Mutations in an antibody Fv designed against TnpV

The target is the TnpV protein of Eubacteriales, possibly a single domain of it.

Target sequence: MELKDTIDLMTSEDYKDRFKAEYYQTKIRYDKLHKMLVKNEAGVLDFTPTVPISKLMEQKRYMGEYLRMLEIRAAIENIDL

Starting Fv, with each chain numbered sequentially: VH: EVQLVESGGGLIQPGGSLRLSCVVSGFTIRDYNMSWIRQAPGKGLEWVSVIGRRGATYYADSVKGRFTISRDSSQNTLYLQMNSLRAEDTAVYYCARTKGVLDAWGQGTLVTVSS VL: DIQMTQSPSPLSASVGDRVTITCQASQDVGFFVNWYQQKPGKAPKLLIHDASSLQAGVPSRFSGSGSGTDFTFTISSLQPEDIATYYCQQDYGVTYTFGGGTKVEIK

A model of the two together, with the target as the first chain:
């Protein structure tokens, strides 16, 4: 799933679809950030980040905590992710 | 124009050694991760090795300890030193550039390991 | 190493058929699977990256989907020029692992 695949969900009249859009957009970005950080640590990242790695690791942690809360909310509201 | 040209393949006896070269043009080799991929006759693709922009190296289990990937940035050339060659190393060897994915490939060079 | 198991191999189909190839990873690889086409005597060509993103200039009849361990590559209407071997490849870790390939033939 790519970010462009979430556009219809994001603009839906159904709040459950808008919730899914938020979750998937965040998860797609989180997974890409995770992969980038792993490749950087292994020495096989194919570009040089301009933002310090420590800040990108903090960003990943905050995104992970946010995703966990969205998963909890989805379970409470019976939204299938 | 991006080009990758492999050379150094040939016929060698089991236990022998060969060094493959891949001369690149259209980009600076130091700026990319570079990989070797091989394909045995009539078989599928097998990734062999990668060297990262900063010099980190990784190998497939099947070649670890026998093969060494390296590069010479001044010559814009990637190398694969292959030692203790076995019959199962017989393959066409491709070099490839990575830009997120393996986006540019050479034509390959044939290595045949046979008594 | 992460193993990629690809099926079917080989595959025969008629012009105009929908062709589906599957690939299974030995562990969760997110959406980080790429698909390559290789014609006889040629180097492989990247068609799809990150499970579903088409490379520029790749016809829209090619598509991909999946995440986690299960991935699918589809040709919606097989053309004569699509005779080739297709490979999946994971790009999750620090190594690259290819599936065994699927040779697509016209019957």
């Amino acid at each position: 799933m790519e970010l462009k695949d979430t556009i219809d969900l994001m603009t839906s009249e159904d709040y459950k679809d808008r919730f899914k859009a938020e979750y998937y957009q965040t998860k797609i970005r989180y997974d890409k950030l995770h992969k980038m950080l792993v490749k950087n640590e292994a020495g096989v990242l194919d570009f040089t980040p301009t933002v310090p790695i420590s800040k990108l690791m903090e960003q990943k942690r905050y995104m992970g905590e946010y995703l966990r809360m969205l998963e909890i909310r989805a379970a409470i509201e019976n939204i299938d992710l | 124009e991006v080009q990758l040209v492999e050379s150094g393949g040939g016929l060698i006896q089991p236990g022998g050694s060969l060094r493959l070269s891949c001369v690149v043009s259209g980009f600076t080799i130091r700026d990319y991760n570079m990989s070797w991929i091989r394909q045995a006759p009539g078989k599928g693709l097998e990734w062999v090795s990668v060297i990262g922009r900063r010099g980190a190296t990784y190998y497939a289990d099947s070649v670890k300890g026998r093969f060494t990937i390296s590069r010479d940035s001044s010559q814009n050339t990637l190398y694969l030193q292959m030692n203790s060659l076995r019959a199962e190393d017989t393959a066409v060897y491709y070099c490839a550039r990575t830009k997120g994915v393996l986006d540019a490939w050479g034509q390959g060079t044939l290595v045949t390991v046979s008594s | 190493d992460i193993q990629m198991t690809q099926s079917p191999s080989p595959l025969s189909a008629s012009v105009g058929d929908r062709v589906t190839i599957t690939c299974q990873a030995s562990q969760d690889v997110g959406f980080f699977v790429n698909w390559y086409q290789q014609k006889p005597g040629k180097a492989p060509k990247l068609l799809i990256h990150d499970a579903s993103s088409l490379q520029a200039g790749v016809p829209s009849r090619f598509s991909g989907s999946g995440s986690g361990t299960d991935f699918t590559f589809t040709i919606s209407s097989l053309q004569p020029e699509d005779i080739a071997t297709y490979y999946c490849q994971q790009d999750y870790g620090v190594t690259y692992t290819f599936g065994g390939g699927t040779k697509v033939e016209i019957k």

Nothing here is measured: all structures and effects on binding are computed predictions.

Round 1. Benchmarked against the starting design, the first incumbent, a variant with lysine in place of VH Gly52 and arginine in place of VH Gly100 ranks lower for predicted binding. Neither design is placed reliably on the target, so contacts cannot explain the drop.

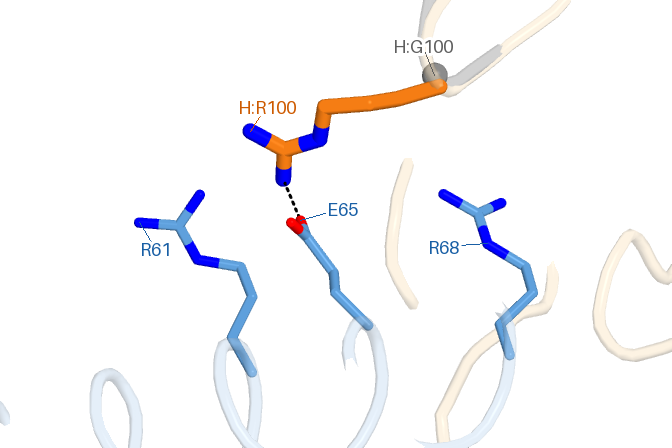
Arginine in place of VH Gly100 near target Arg61, Glu65 and Arg68, with the old binder overlaid on the new pose (old side chain gray, new orange, target blue). Here and below, any dashes link polar atoms that lie close in one sampled model; the discussion ignores those that don't recur across predictions.

Round 2. Scoring of isoleucine in place of VH Asn33, leucine in place of VH Ala56 and isoleucine in place of VL Ser52 puts predicted binding below the incumbent's. The added hydrophobic surface yields no dependable binding mode.

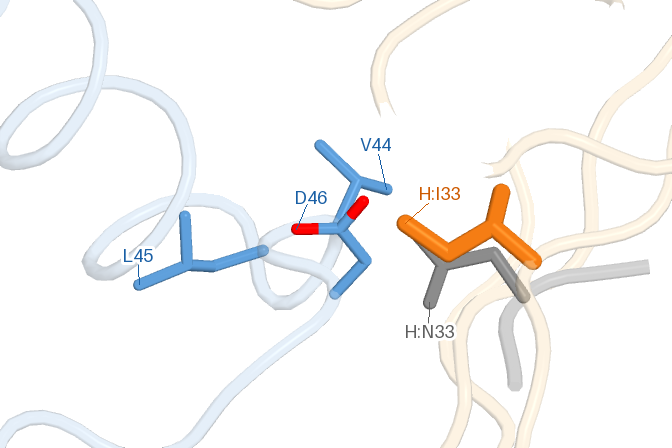
Isoleucine in place of VH Asn33, with target Val44, Leu45 and Asp46.

Round 3. With serine in place of VH Gly52, phenylalanine in place of VH Arg53 and lysine in place of VH Arg54, the Fv is expected to roughly keep the incumbent's affinity. Its position remains uncertain, and these CDR-H2 mutations are not retained.

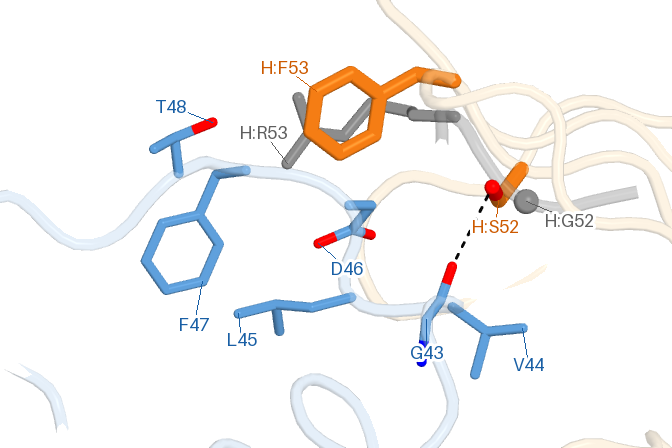
Phenylalanine in place of VH Arg53 and serine in place of VH Gly52, with target Gly43 through Thr48.

Round 4. Against the incumbent, arginine in place of VH Gly52, threonine in place of VL Phe31 and phenylalanine in place of VL Tyr92 together rank lower for predicted binding. No trustworthy contacts are available to show why.

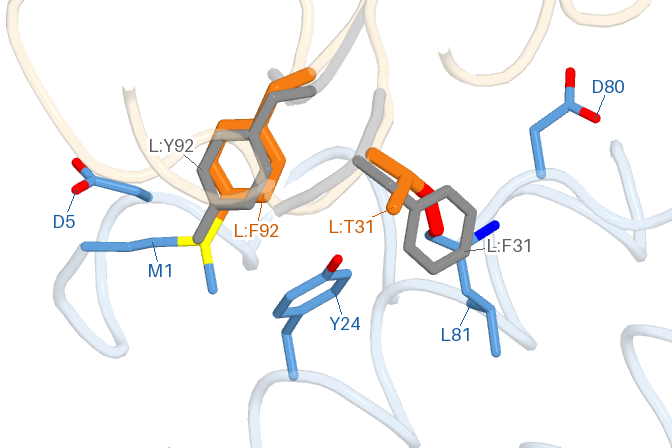
Threonine in place of VL Phe31 and phenylalanine in place of VL Tyr92, with the old binder overlaid on the new pose and target Met1, Asp5, Tyr24, Asp80 and Leu81.

Round 5. Serine in place of VH Arg53 and tyrosine in place of VH Arg54 put modelled binding below the incumbent's. CDR-H2 loses two positive charges, but the orientation is still unresolved, and the starting design stays.

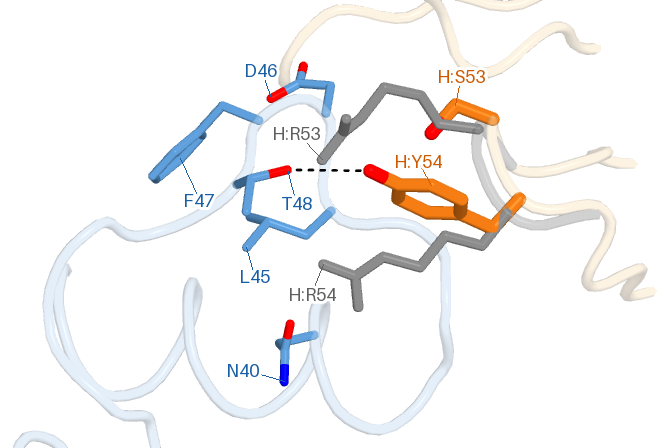
Serine in place of VH Arg53 and tyrosine in place of VH Arg54, with target Asn40 and Leu45 through Thr48.

Round 6. The variant with glutamate in place of VL Asp50 and lysine in place of VL Ser53 is predicted to gain affinity, and becomes the incumbent. A defined binding mode emerges, in which VL Glu50 forms a salt bridge with target Lys32, perhaps because glutamate reaches farther than aspartate. VL Lys53 rests against target Glu2, a complementary charge, although it also lies near the positive Lys32. The contributions of the two CDR-L2 mutations cannot be separated.

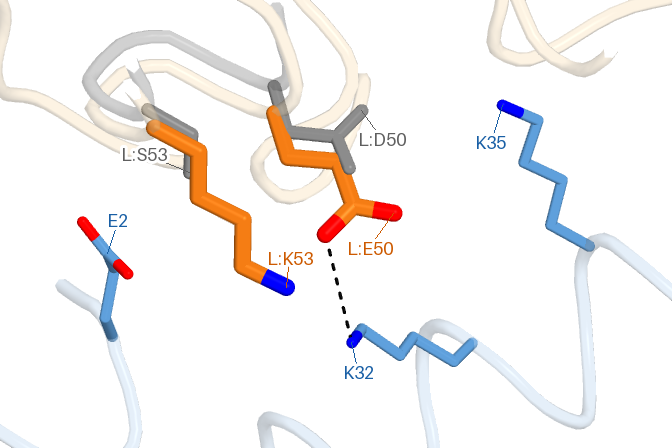
Lysine in place of VL Ser53 and glutamate in place of VL Asp50, with target Glu2, Lys32 and Lys35.

Round 7. Benchmarked against the new incumbent, aspartate in place of both VL Phe32 and VL Ser52 ranks far lower for predicted binding. In the incumbent, the CDR-L1 phenylalanine lies against target helix residues Asp31, Lys32 and Lys35, while the serine hydrogen-bonds to target Glu2. The variant has no reliable placement. Lost ring packing, or repulsion from target Asp31 and Glu2, could be responsible.

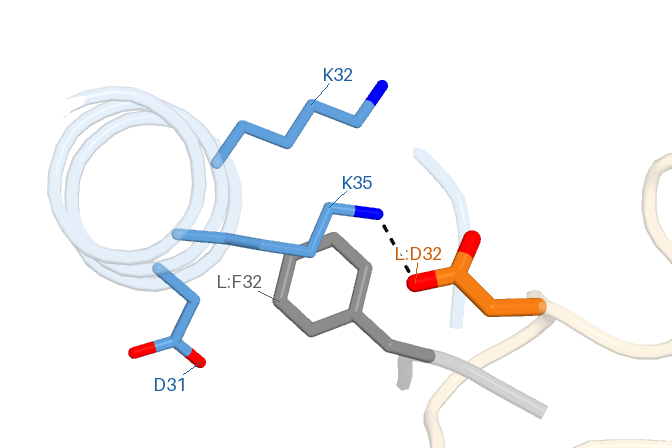
Aspartate in place of VL Phe32, with target Asp31, Lys32 and Lys35.

Round 8. Scoring of tryptophan in place of VL Phe32 and glycine in place of VL Ser52 puts predicted binding far below the incumbent's. The binding mode again becomes uncertain. Tryptophan keeps an aromatic ring but may fit the helix surface poorly, and glycine has no hydroxyl to offer target Glu2.

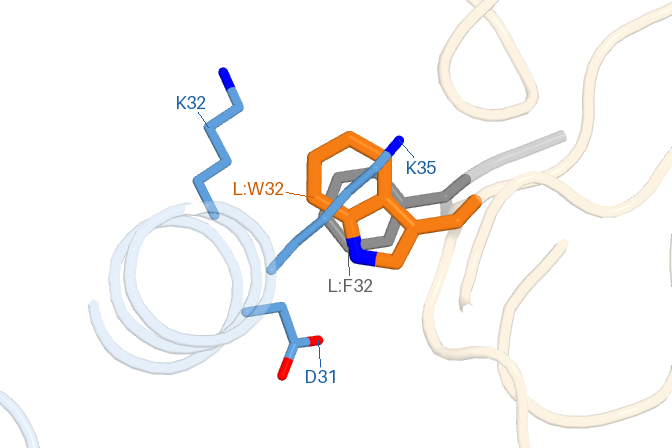
Tryptophan in place of VL Phe32, with target Asp31, Lys32 and Lys35.

Round 9. With lysine in place of VH Gly100 and serine in place of VL Lys53, the Fv is expected to lose affinity, and the incumbent stays. The CDR-H3 glycine makes a backbone hydrogen bond to target Asp46, a close approach that a long side chain might disturb, as arginine might in round 1. The reversion to serine removes the lysine that meets target Glu2. The variant's own contacts are unresolved.

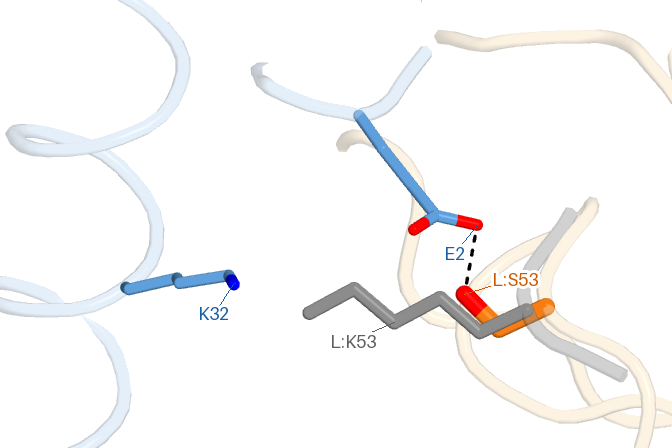
Serine in place of VL Lys53, with target Glu2 and Lys32.

Round 10. Compared with the incumbent, phenylalanine in place of VH Arg53 and tryptophan in place of VL Asp91 rank far lower for predicted binding. The arginine lies against target Asp46 and Phe47. The CDR-L3 aspartate forms a salt bridge with target Lys35 and hydrogen-bonds through its backbone to Lys35 and Lys39. Both charges are removed, and no dependable pose remains. The same phenylalanine appears in the neutral round 3, but that comparison has no defined interface to lose.

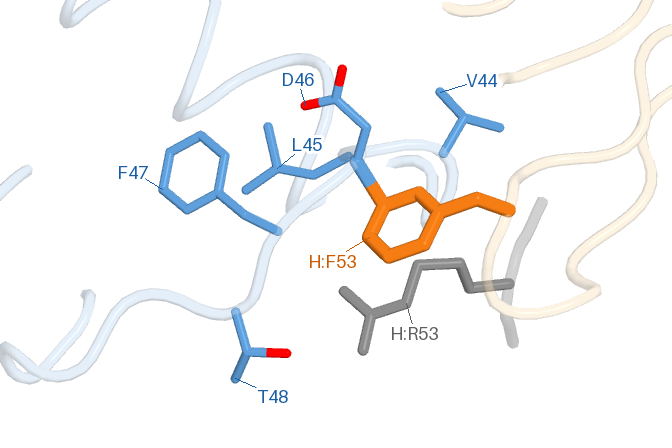
Phenylalanine in place of VH Arg53, with target Val44 through Thr48.

Round 11. Leucine in place of VH Gly52 and valine in place of VH Tyr58 put modelled binding far below the incumbent's. The glycine only grazes target Gly43 and Val44, while the tyrosine covers Ala42 and Val44 and hydrogen-bonds to the Ala42 backbone. The variant cannot be positioned with confidence. Valine cannot supply that bond, and leucine may crowd the target loop, which would fit the declines with lysine and arginine at VH 52 and the neutral result with serine.

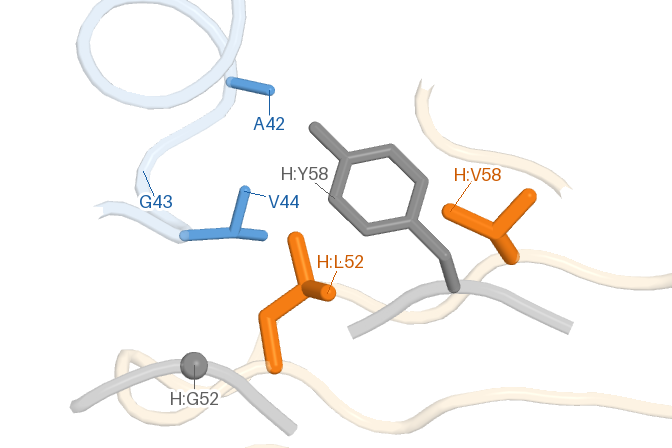
Valine in place of VH Tyr58 and leucine in place of VH Gly52, with target Ala42, Gly43 and Val44.

Round 12. The variant with alanine in place of both VL Gly30 and VL Gly93 is predicted to gain greatly in affinity, and becomes the incumbent. At VL 30, a marginal contact with target Asp31 becomes real packing. At VL 93, the backbone hydrogen bond to target Lys39 persists. So small a change in contacts hardly explains the size of the gain, and the alanines may also stiffen CDR-L1 and CDR-L3.

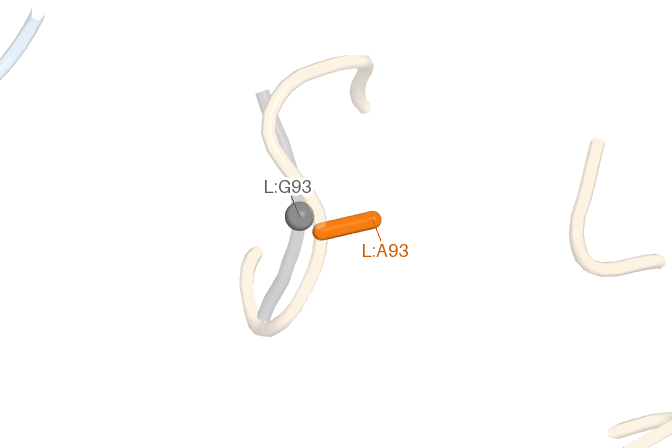
Alanine in place of VL Gly93, with no target residue near enough to draw.

Round 13. Benchmarked against that design, leucine in place of VH Ile29, arginine in place of VH Ala56 and histidine in place of VH Tyr58 rank higher for predicted binding, and all are carried forward. VH Arg56 extends the alanine's contact with target Gly43 to Ala42. VH His58 gives up the tyrosine's packing but keeps the hydrogen bond to the Ala42 backbone, and VH Val50 now meets target Val44. VH 29 has no consistent target contact before or after. A closer fit to this part of the target is plausible, though no single mutation can be credited.

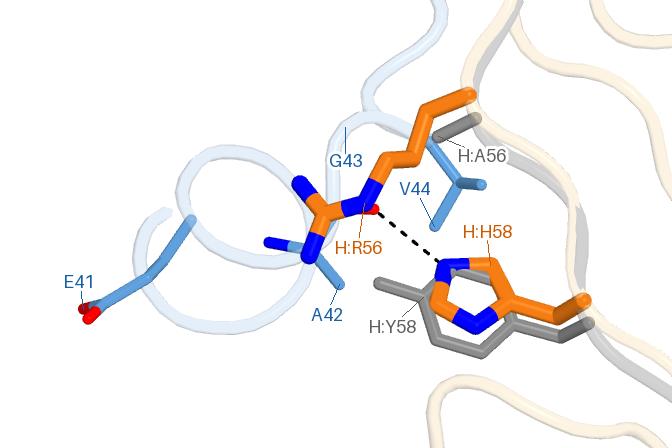
Arginine in place of VH Ala56 and histidine in place of VH Tyr58, with target Glu41 through Val44.

Round 14. Scoring of isoleucine in place of VH Thr98 and leucine in place of VL Phe32 puts predicted binding far below the incumbent's, with no reliable pose. The threonine only brushes target Asp46, whereas the phenylalanine spans Asp31, Lys32 and Lys35. Large losses accompany aspartate, tryptophan and leucine at VL 32, suggesting that phenylalanine's shape matters, although each comes with a second mutation.

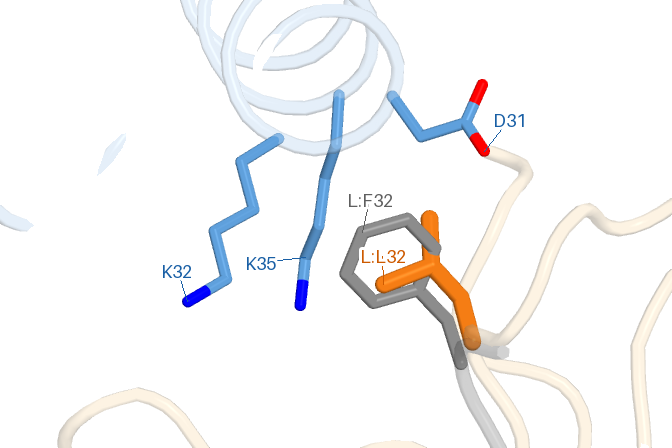
Leucine in place of VL Phe32, with target Asp31, Lys32 and Lys35.

Round 15. With leucine in place of VH Arg56, tryptophan in place of VL Phe31 and phenylalanine in place of VL Ala93, the Fv is expected to lose much affinity. VH Leu56 keeps target Gly43 but loses Ala42. VL Trp31 keeps target Ile28 but trades Lys32 for Met1, and VL Phe93 retains the backbone bond to Lys39. New contacts, from VH Arg54 to the target Asn40 backbone and from VL Tyr92 to target Lys35, evidently do not compensate. These shifts explain the large drop only in part.

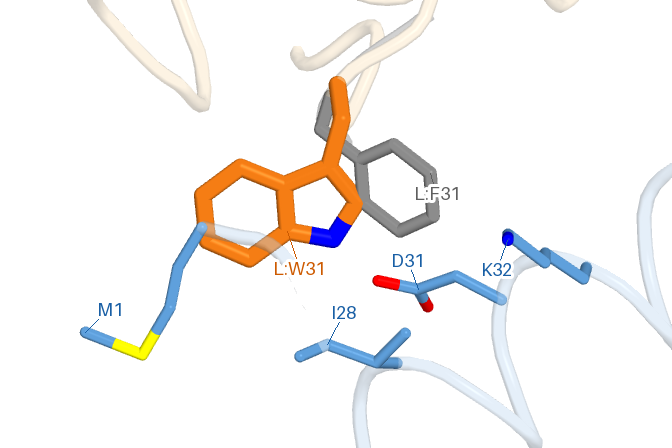
Tryptophan in place of VL Phe31, with target Met1, Ile28, Asp31 and Lys32.

The best design overall is that of round 13, which combines the mutations of rounds 6, 12 and 13. Its predicted binding is far better than the starting design's, and its interface is modelled with moderate confidence.

Final sequence: VH: EVQLVESGGGLIQPGGSLRLSCVVSGFTLRDYNMSWIRQAPGKGLEWVSVIGRRGRTHYADSVKGRFTISRDSSQNTLYLQMNSLRAEDTAVYYCARTKGVLDAWGQGTLVTVSS VL: DIQMTQSPSPLSASVGDRVTITCQASQDVAFFVNWYQQKPGKAPKLLIHEASKLQAGVPSRFSGSGSGTDFTFTISSLQPEDIATYYCQQDYAVTYTFGGGTKVEIK

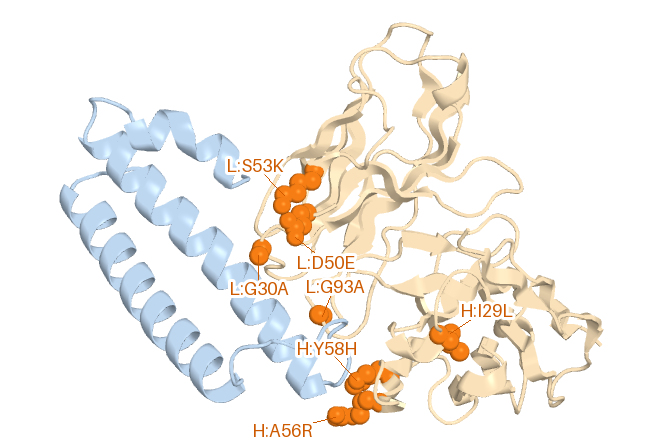
The final complex, with the target pale blue, the binder pale orange and side chains that differ from the start as orange spheres.

Along the target helix, the predictions favor acidic VL Glu50 and Asp91 opposite Lys32 and Lys35, and phenylalanines at VL 31 and 32 against Ile28, Asp31 and the lysine side chains. Small alanines suit VL 30 and 93, with VL Tyr92 hydrogen-bonding to target His34, and VL Ser52 and Lys53 meeting target Glu2.

From target Ala42 to Thr48, the predictions favor side chains that hydrogen-bond to the backbone: VH His58 to Ala42, Asn33 to Val44, and Arg53 to Phe47 as well as to Thr48. VH Arg56 and Val50 add packing. They disfavor bulk at VH Gly52 and Gly100, replacement of VL Phe32, and large rings at VL 91 and 93. Because every round combines mutations, these preferences for individual positions remain inferences.